The target is an immunity protein of the YezG family, from Nocardiopsaceae.

Target sequence: MNVEGTQEHLQKIGTVLFGSAPEGWTSVEARMSAVGHVGQCLVYVSPGGRGETRITTPGKISGHFMRLRELMYHEGKGAWYTATFTLDNNGSFNVDYDYNDEPDFLPPEPGPHEYRLDHQRFPRDEEHIPEWLLQKLREAGQDRETP

Starting binder sequence: EEEEIDEELIEEIRDLFFEISDYASEEAEDTGEPAPESFFLKFREDDGNYKYELAYERGDIEIRFTYNGKHETWNDFLEDVIVTLEELLDKLEQ

Every structure and every shift in binding described here is a computational prediction, unconfirmed by measurement.

How does predicted binding shift, if at all, when the binder's Glu2 goes to Val and Glu37 to Thr? Glu2, in a loop, has no lasting contact with the target. Glu37, in the first strand, pairs its backbone with the target's Cys41, lies against Thr57, Gly59 and Ser62, and hydrogen-bonds to Ser62 and the Lys60 backbone.

Result: It shifts sharply downward, and the start remains the working design. The variant has no reliable modelled placement on the target. Threonine may be too short to reach glutamate's partners, although the two mutations are not separated.

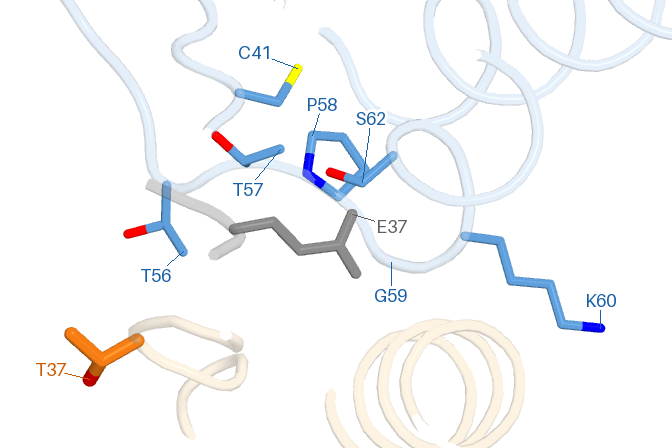
Glu37 to Thr, overlaid on the earlier pose near the target's Cys41, Thr57 and Ser62, with the old side chain gray, the new one orange and target residues blue. Here and below, any dashes link polar atoms that lie close in one sampled model; the description keeps to bonds found in a majority of the models.

How do Pro34 to Gly and Arg58 to Asn look for binding? The binder's loop residue Pro34 rests against the target's Arg54 and Ile55, with a backbone hydrogen bond to Arg54. Arg58, in the binder's second strand, lies along the target's Pro58 and Gly59 and hydrogen-bonds to the Thr57 backbone.

Result: Poor; predicted binding deteriorates greatly, and both mutations are dropped. No dependable complex emerges. One possibility is that asparagine cannot span the distance to the target loop as arginine does.

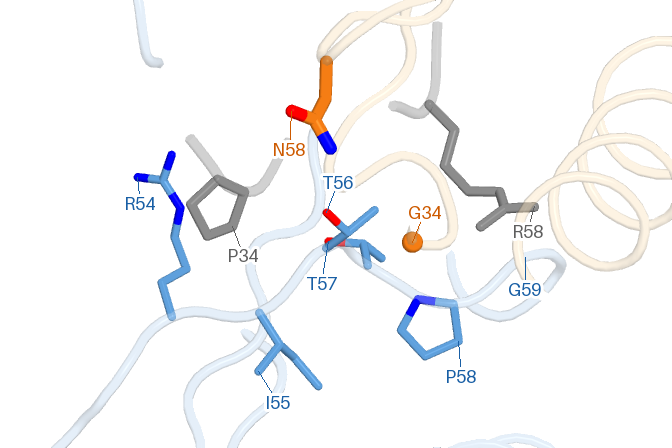
Pro34 to Gly and Arg58 to Asn, overlaid on the earlier pose beside target residues Arg54 to Gly59.

In which direction do Glu37 to Arg and Glu45 to Asp push predicted binding? Glu37 holds the hydrogen bonds around the target's Ser62, while Glu45, further along the binder's first strand, only grazes the target's Arg144.

Result: Steeply downward, so the working design stands. The variant's position on the target is uncertain. Position 37 is the likelier cause, since an arginine side chain donates hydrogen bonds where glutamate accepts them, and brings a positive charge near the target's Lys60.

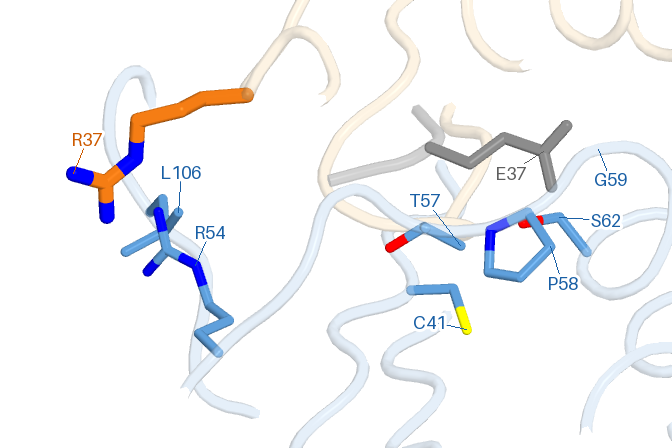
Glu37 to Arg, overlaid on the earlier pose near the target's Cys41, Thr57 and Ser62.

True or false: a variant with Glu33 to Trp and Gly59 to Lys is predicted to outperform the working design. Both are binder loop residues at the fringe of the interface, with Glu33 brushing the target's Arg54 and Gly59 brushing Thr56.

Result: False, it is predicted to underperform badly and is set aside. It has no trustworthy bound arrangement, which such faint original contacts do not explain. Added bulk or the loss of a flexible glycine might disturb the loops.

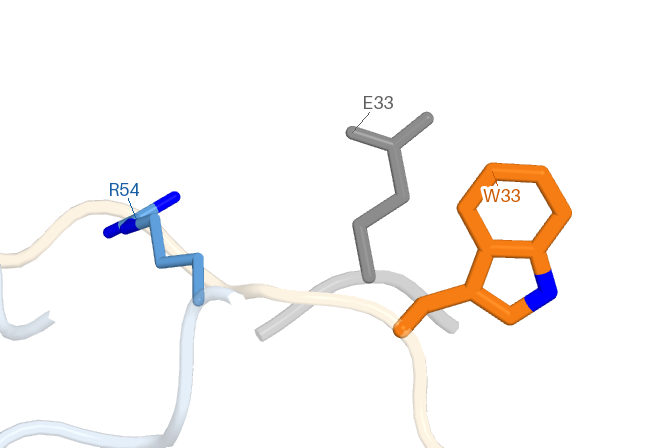
Glu33 to Trp beside the target's Arg54.

True or false: with Glu11 to Gln and Phe43 to Leu, the binder is no longer expected to bind as well as the working design. Glu11, in the binder's first helix, forms salt bridges with the target's Arg67 and Arg121 but also sits against the like-charged Glu70. Phe43, in the first strand, touches the target's Leu117.

Result: True, it is expected to bind far less well, and the pair is discarded. Glutamine removes both attraction and repulsion, and leucine offers less surface than phenylalanine. With no credible model of the complex, the cause stays open.

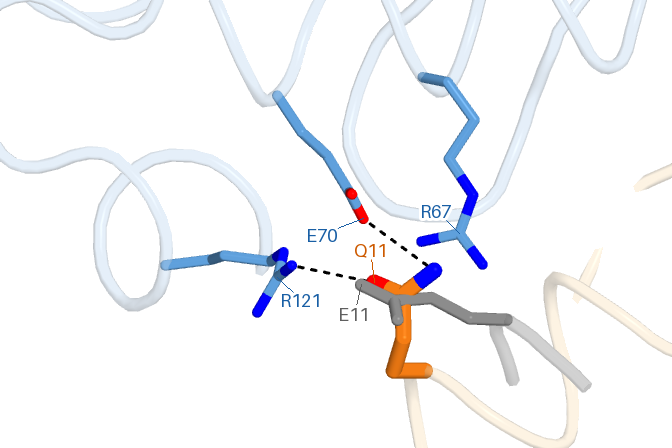
Glu11 to Gln among the target's Arg67, Glu70 and Arg121.

For the variant with Glu7 to Gln and Glu37 to Tyr, which way does predicted binding move, if at all? Glu7, in the binder's first helix, hydrogen-bonds to the target's His37 and forms a salt bridge with Arg121. Glu37 sits between the target's Thr57 and Ser62.

Result: Downward: predicted binding deteriorates severely, and the start is retained. The variant finds no convincing placement. Both positions lose a carboxylate, and a rigid tyrosine ring may fit poorly beside Ser62, so either mutation could contribute.

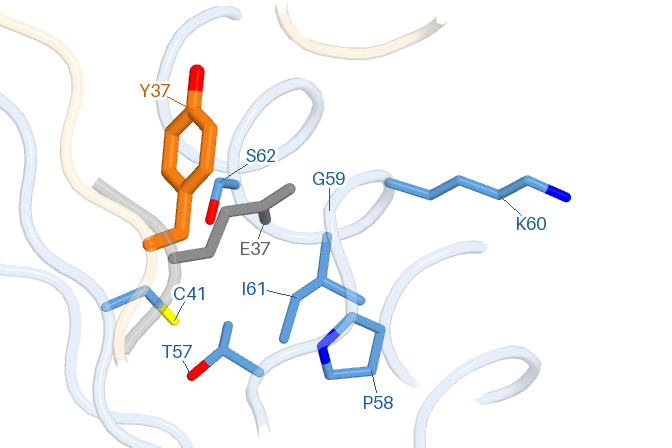
Glu37 to Tyr near the target's Cys41, Thr57, Lys60 and Ser62.

How does predicted binding shift, if at all, with Ser38 to Asn and Phe43 to Leu? Both lie in the binder's first strand, where Ser38 lightly touches the target's Gly39 and Gln40, and Phe43 meets Leu117.

Result: It shifts far downward, and neither mutation is kept. Again the bound arrangement is unresolved. Asparagine is less suited to strands than serine and might unsettle the pairing with the target, but the contacts do not establish this.

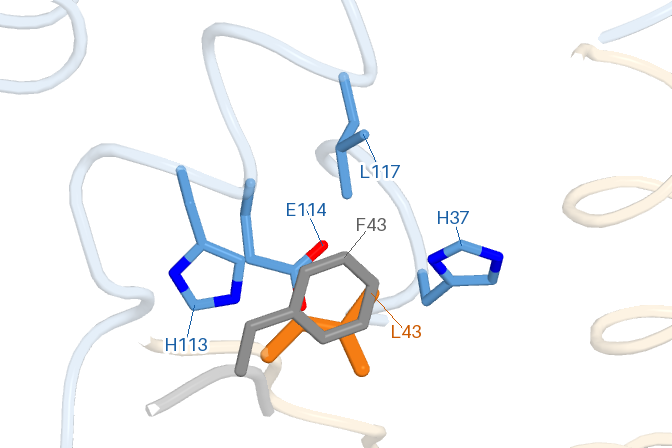
Phe43 to Leu near the target's His37, Glu114 and Leu117.

How do Glu11 to Tyr and Phe43 to Leu look for binding? The binder's Glu11 lies among the target's charged Arg67, Glu70 and Arg121, and Phe43 rests on Leu117.

Result: Promising: predicted binding improves, and this variant becomes the working design. Tyr11 leans on the target's Arg121, Leu43 has no persistent target contact, and the binder's Arg58 now also lies against Thr57. The Gln11 variant carried Leu43 too, so the gap between those two variants comes from position 11. A less polar side chain may suit this spot, and an aromatic ring can lie well against arginine. Charge removal alone cannot explain the gain, because glutamine is also neutral.

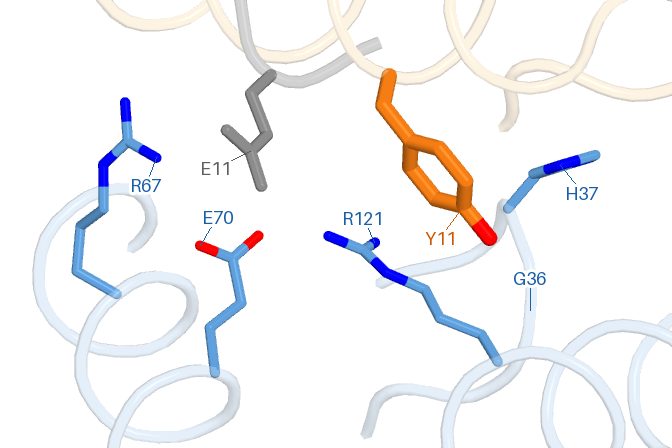
Glu11 to Tyr near the target's Arg67, Glu70 and Arg121.

In which direction do Pro36 to Ile and Arg58 to His push predicted binding? Pro36, just before the binder's first strand, nestles against the target's Gln40 and Leu42. Arg58 stretches over the target's Thr57, Pro58 and Gly59.

Result: Strongly downward, leaving the working design unchanged. No placement can be trusted. Proline may shape the entry into the strand, and histidine, like asparagine, lacks arginine's reach. Neither idea is tested alone.

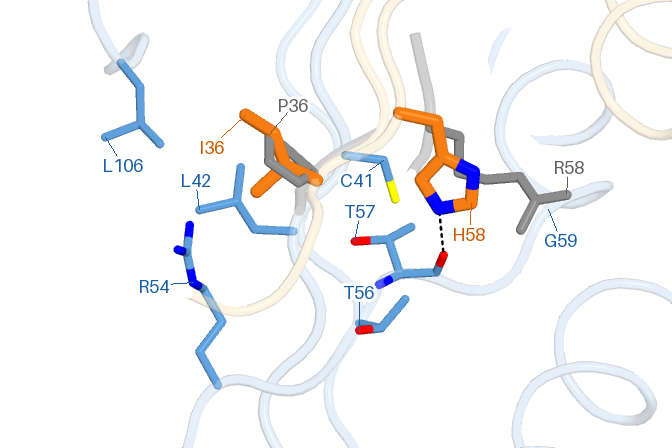
Pro36 to Ile and Arg58 to His near the target's Leu42, Thr57, Gly59 and Leu106.

True or false: a variant with Asp30 to Val and Glu37 to Arg is predicted to outperform the working design. Here the binder's loop residue Asp30 touches and hydrogen-bonds to the target's Thr56. Glu37 still pairs with the target's Cys41, contacts Thr57 and hydrogen-bonds to Ser62.

Result: False, it is predicted to fall far short and is dropped. The modelled complex is too uncertain to read. Valine's side chain cannot hydrogen-bond to Thr56, and the recurring losses whenever Glu37 is replaced suggest that its length and carboxylate matter.

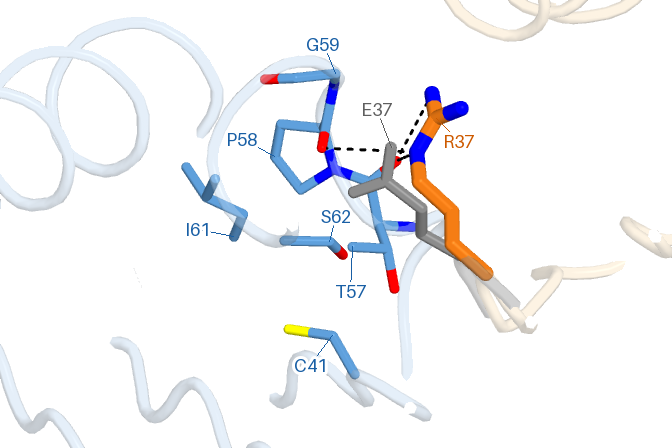
Glu37 to Arg near the target's Cys41, Thr57 and Ser62.

True or false: with Tyr11 to Val and Pro34 to Gly, the binder is no longer expected to bind as well as the working design. Tyr11 rests on the target's Arg121. Pro34 touches the target's Arg54 and Ile55, hydrogen-bonding to Arg54 through its backbone.

Result: False; it is expected to bind better, and both mutations enter the working design. Val11 makes no lasting target contact, while Gly34 gains a backbone-to-backbone hydrogen bond with Arg54. The binder's Glu7 settles against the target's His37, although Asp15 loses its salt bridge to Arg67 and Glu37 sits less snugly on Ser62.

Glycine's flexibility may let the loop meet the target's backbone more closely, though the credit cannot be divided between the mutations. Its acceptance here also points toward Arg58 to Asn as the trouble in the earlier pairing.

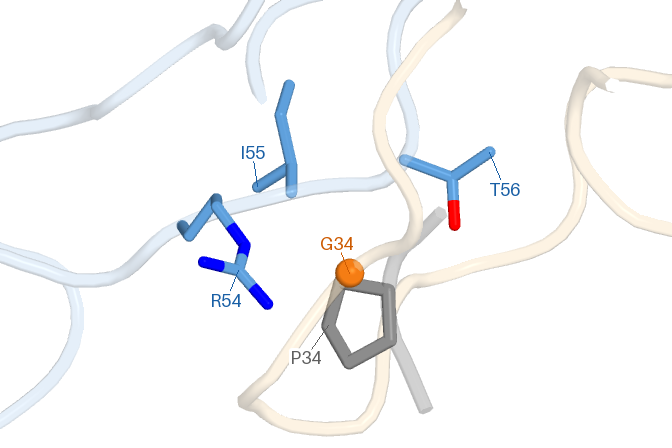
Pro34 to Gly beside the target's Arg54, Ile55 and Thr56.

For the variant with Glu7 to Met and Ser25 to Tyr, which way does predicted binding move, if at all? Glu7 lies against the target's His37 and Arg121, forming a salt bridge with the latter. The binder's loop residue Ser25 just skims the target's Gly59.

Result: Downward: predicted binding deteriorates, and the working design stays. Met7 touches the same residues but cannot form the salt bridge, and Tyr25 only grazes the target's Thr56. The binder's Asp15 regains its bridge to Arg67, but Leu41 loses a backbone hydrogen bond with the target's His37. As with Gln7, the missing negative charge beside Arg121 is a plausible cost.

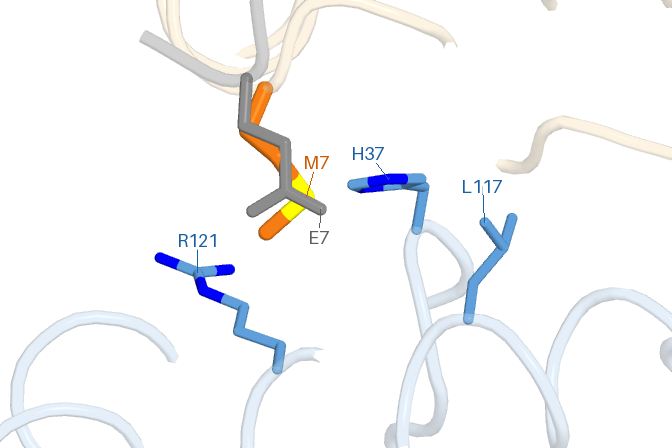
Glu7 to Met near the target's His37, Leu117 and Arg121.

How does predicted binding shift, if at all, with Ile10 to Ala and Asp30 to Leu? Ile10, in the binder's first helix, presses against the target's His37. Asp30 touches the target's Ile55 and hydrogen-bonds to Thr56, including its backbone.

Result: It shifts a long way downward, and the variant is abandoned. It has no well-defined position on the target. Alanine probably leaves His37 less covered, while leucine, like valine, offers Thr56 no polar side chain.

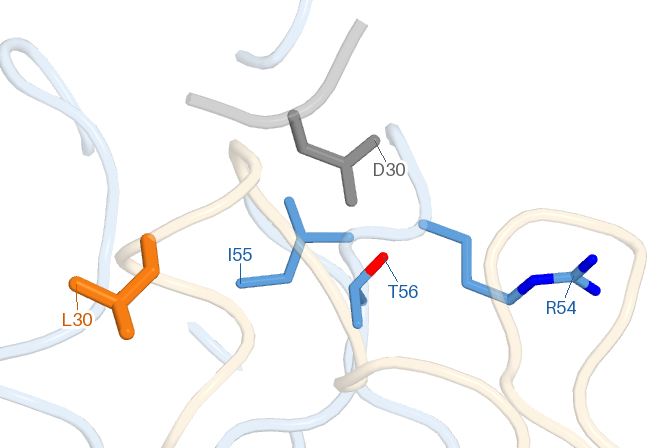
Asp30 to Leu, overlaid on the earlier pose beside the target's Arg54, Ile55 and Thr56.

How do Phe40 to Leu and Leu41 to Ile look for binding? In the binder's first strand, Phe40 contacts the target's Val38. Leu41 rests on the target's His37 and pairs with its backbone.

Result: Very promising: predicted binding improves greatly, and this becomes the working design. Leu40 and Ile41 keep the same partners. The binder's Val11 now reaches the target's Arg67 and Glu70, though Arg14 moves close to the like-charged Arg67. The binder also gives up Glu7's packing against His37, Phe18's contact with Ser62 and Ser38's hydrogen bond to Gln40.

These exchanges do not readily explain so large a gain. Isoleucine's branched shape favors strands, and the smaller leucine may sit more comfortably on Val38, but neither mutation is tested separately.

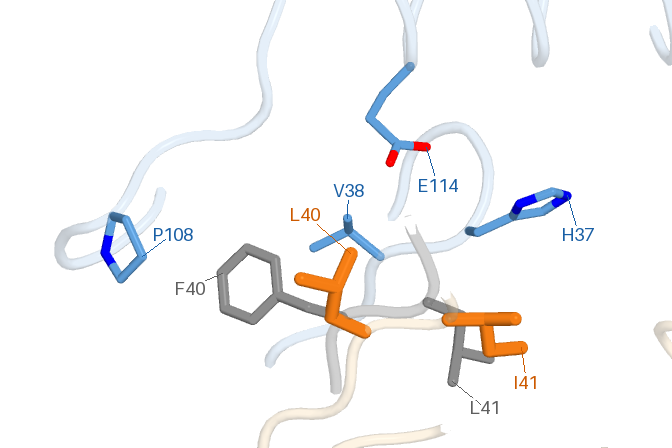
Phe40 to Leu and Leu41 to Ile near the target's His37 and Val38.

In which direction do Asp15 to Asn and Ser25 to Tyr push predicted binding? In the working design, Asp15 in the first helix again forms a salt bridge with the target's Arg67, while Ser25 has no regular target contact.

Result: Downward, so neither is carried forward. Asn15 only brushes Arg67, and Tyr25 finds no stable partner. The binder also loses Val11's contact with Arg67, Ala35's backbone hydrogen bond to Thr56 and Pro36's contact with Gln40. Neutralizing Asp15 may loosen the helix's hold, but Tyr25 appears in both this variant and the weaker Met7 variant and could share responsibility.

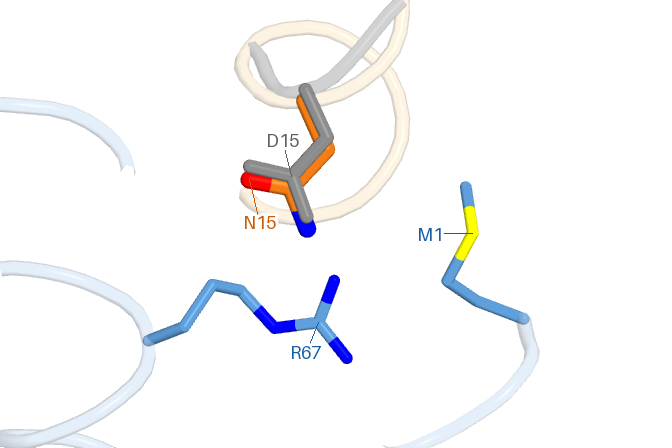
Asp15 to Asn with the target's Arg67 and Met1.

The best design overall carries Glu11 to Val, Pro34 to Gly, Phe40 to Leu, Leu41 to Ile and Phe43 to Leu. It is predicted to bind far better than the start, with a confidently modelled interface.

Final binder sequence: EEEEIDEELIVEIRDLFFEISDYASEEAEDTGEGAPESFLIKLREDDGNYKYELAYERGDIEIRFTYNGKHETWNDFLEDVIVTLEELLDKLEQ

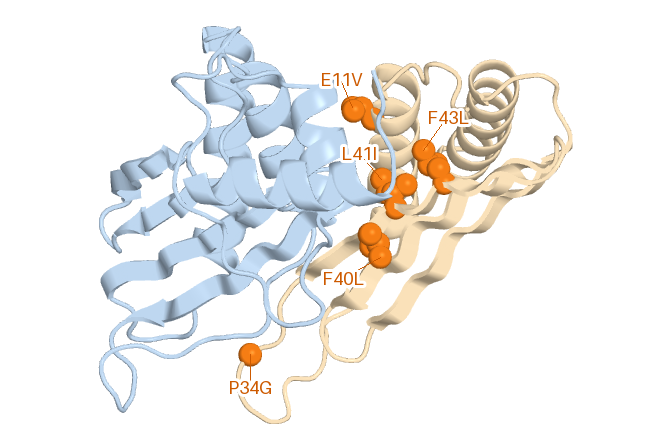
The whole final complex, with the target pale blue, the binder pale orange and side chains that differ from the start as orange spheres.

The predictions favor a binder whose first strand pairs with the target's backbone, with Glu37 meeting Cys41, Phe39 meeting Gly39 and Ile41 meeting His37. They favor glutamate at binder position 37, hydrogen-bonded to the target's Ser62, and aliphatic side chains at 40 and 41. In the preceding binder loop, Gly34 and Ala35 supply backbone hydrogen bonds and Pro36 fits against the target's Gln40, Leu42 and Leu106. The binder's long Arg58 covers the neighboring target loop.

Along the binder's helix, the favored pattern is acidic residues at 7 and 15 facing the target's Arg121 and Arg67, Arg14 opposite the target's Glu70, and hydrophobic residues at 10 and 11.

The predictions discourage replacing the binder's Glu37, shortening Arg58, neutralizing Glu7 or Asp15, and placing hydrophobic side chains at 30 or tyrosine at 25. Because mutations come in pairs, these cautions are inferences, with the most repeated support for keeping Glu37.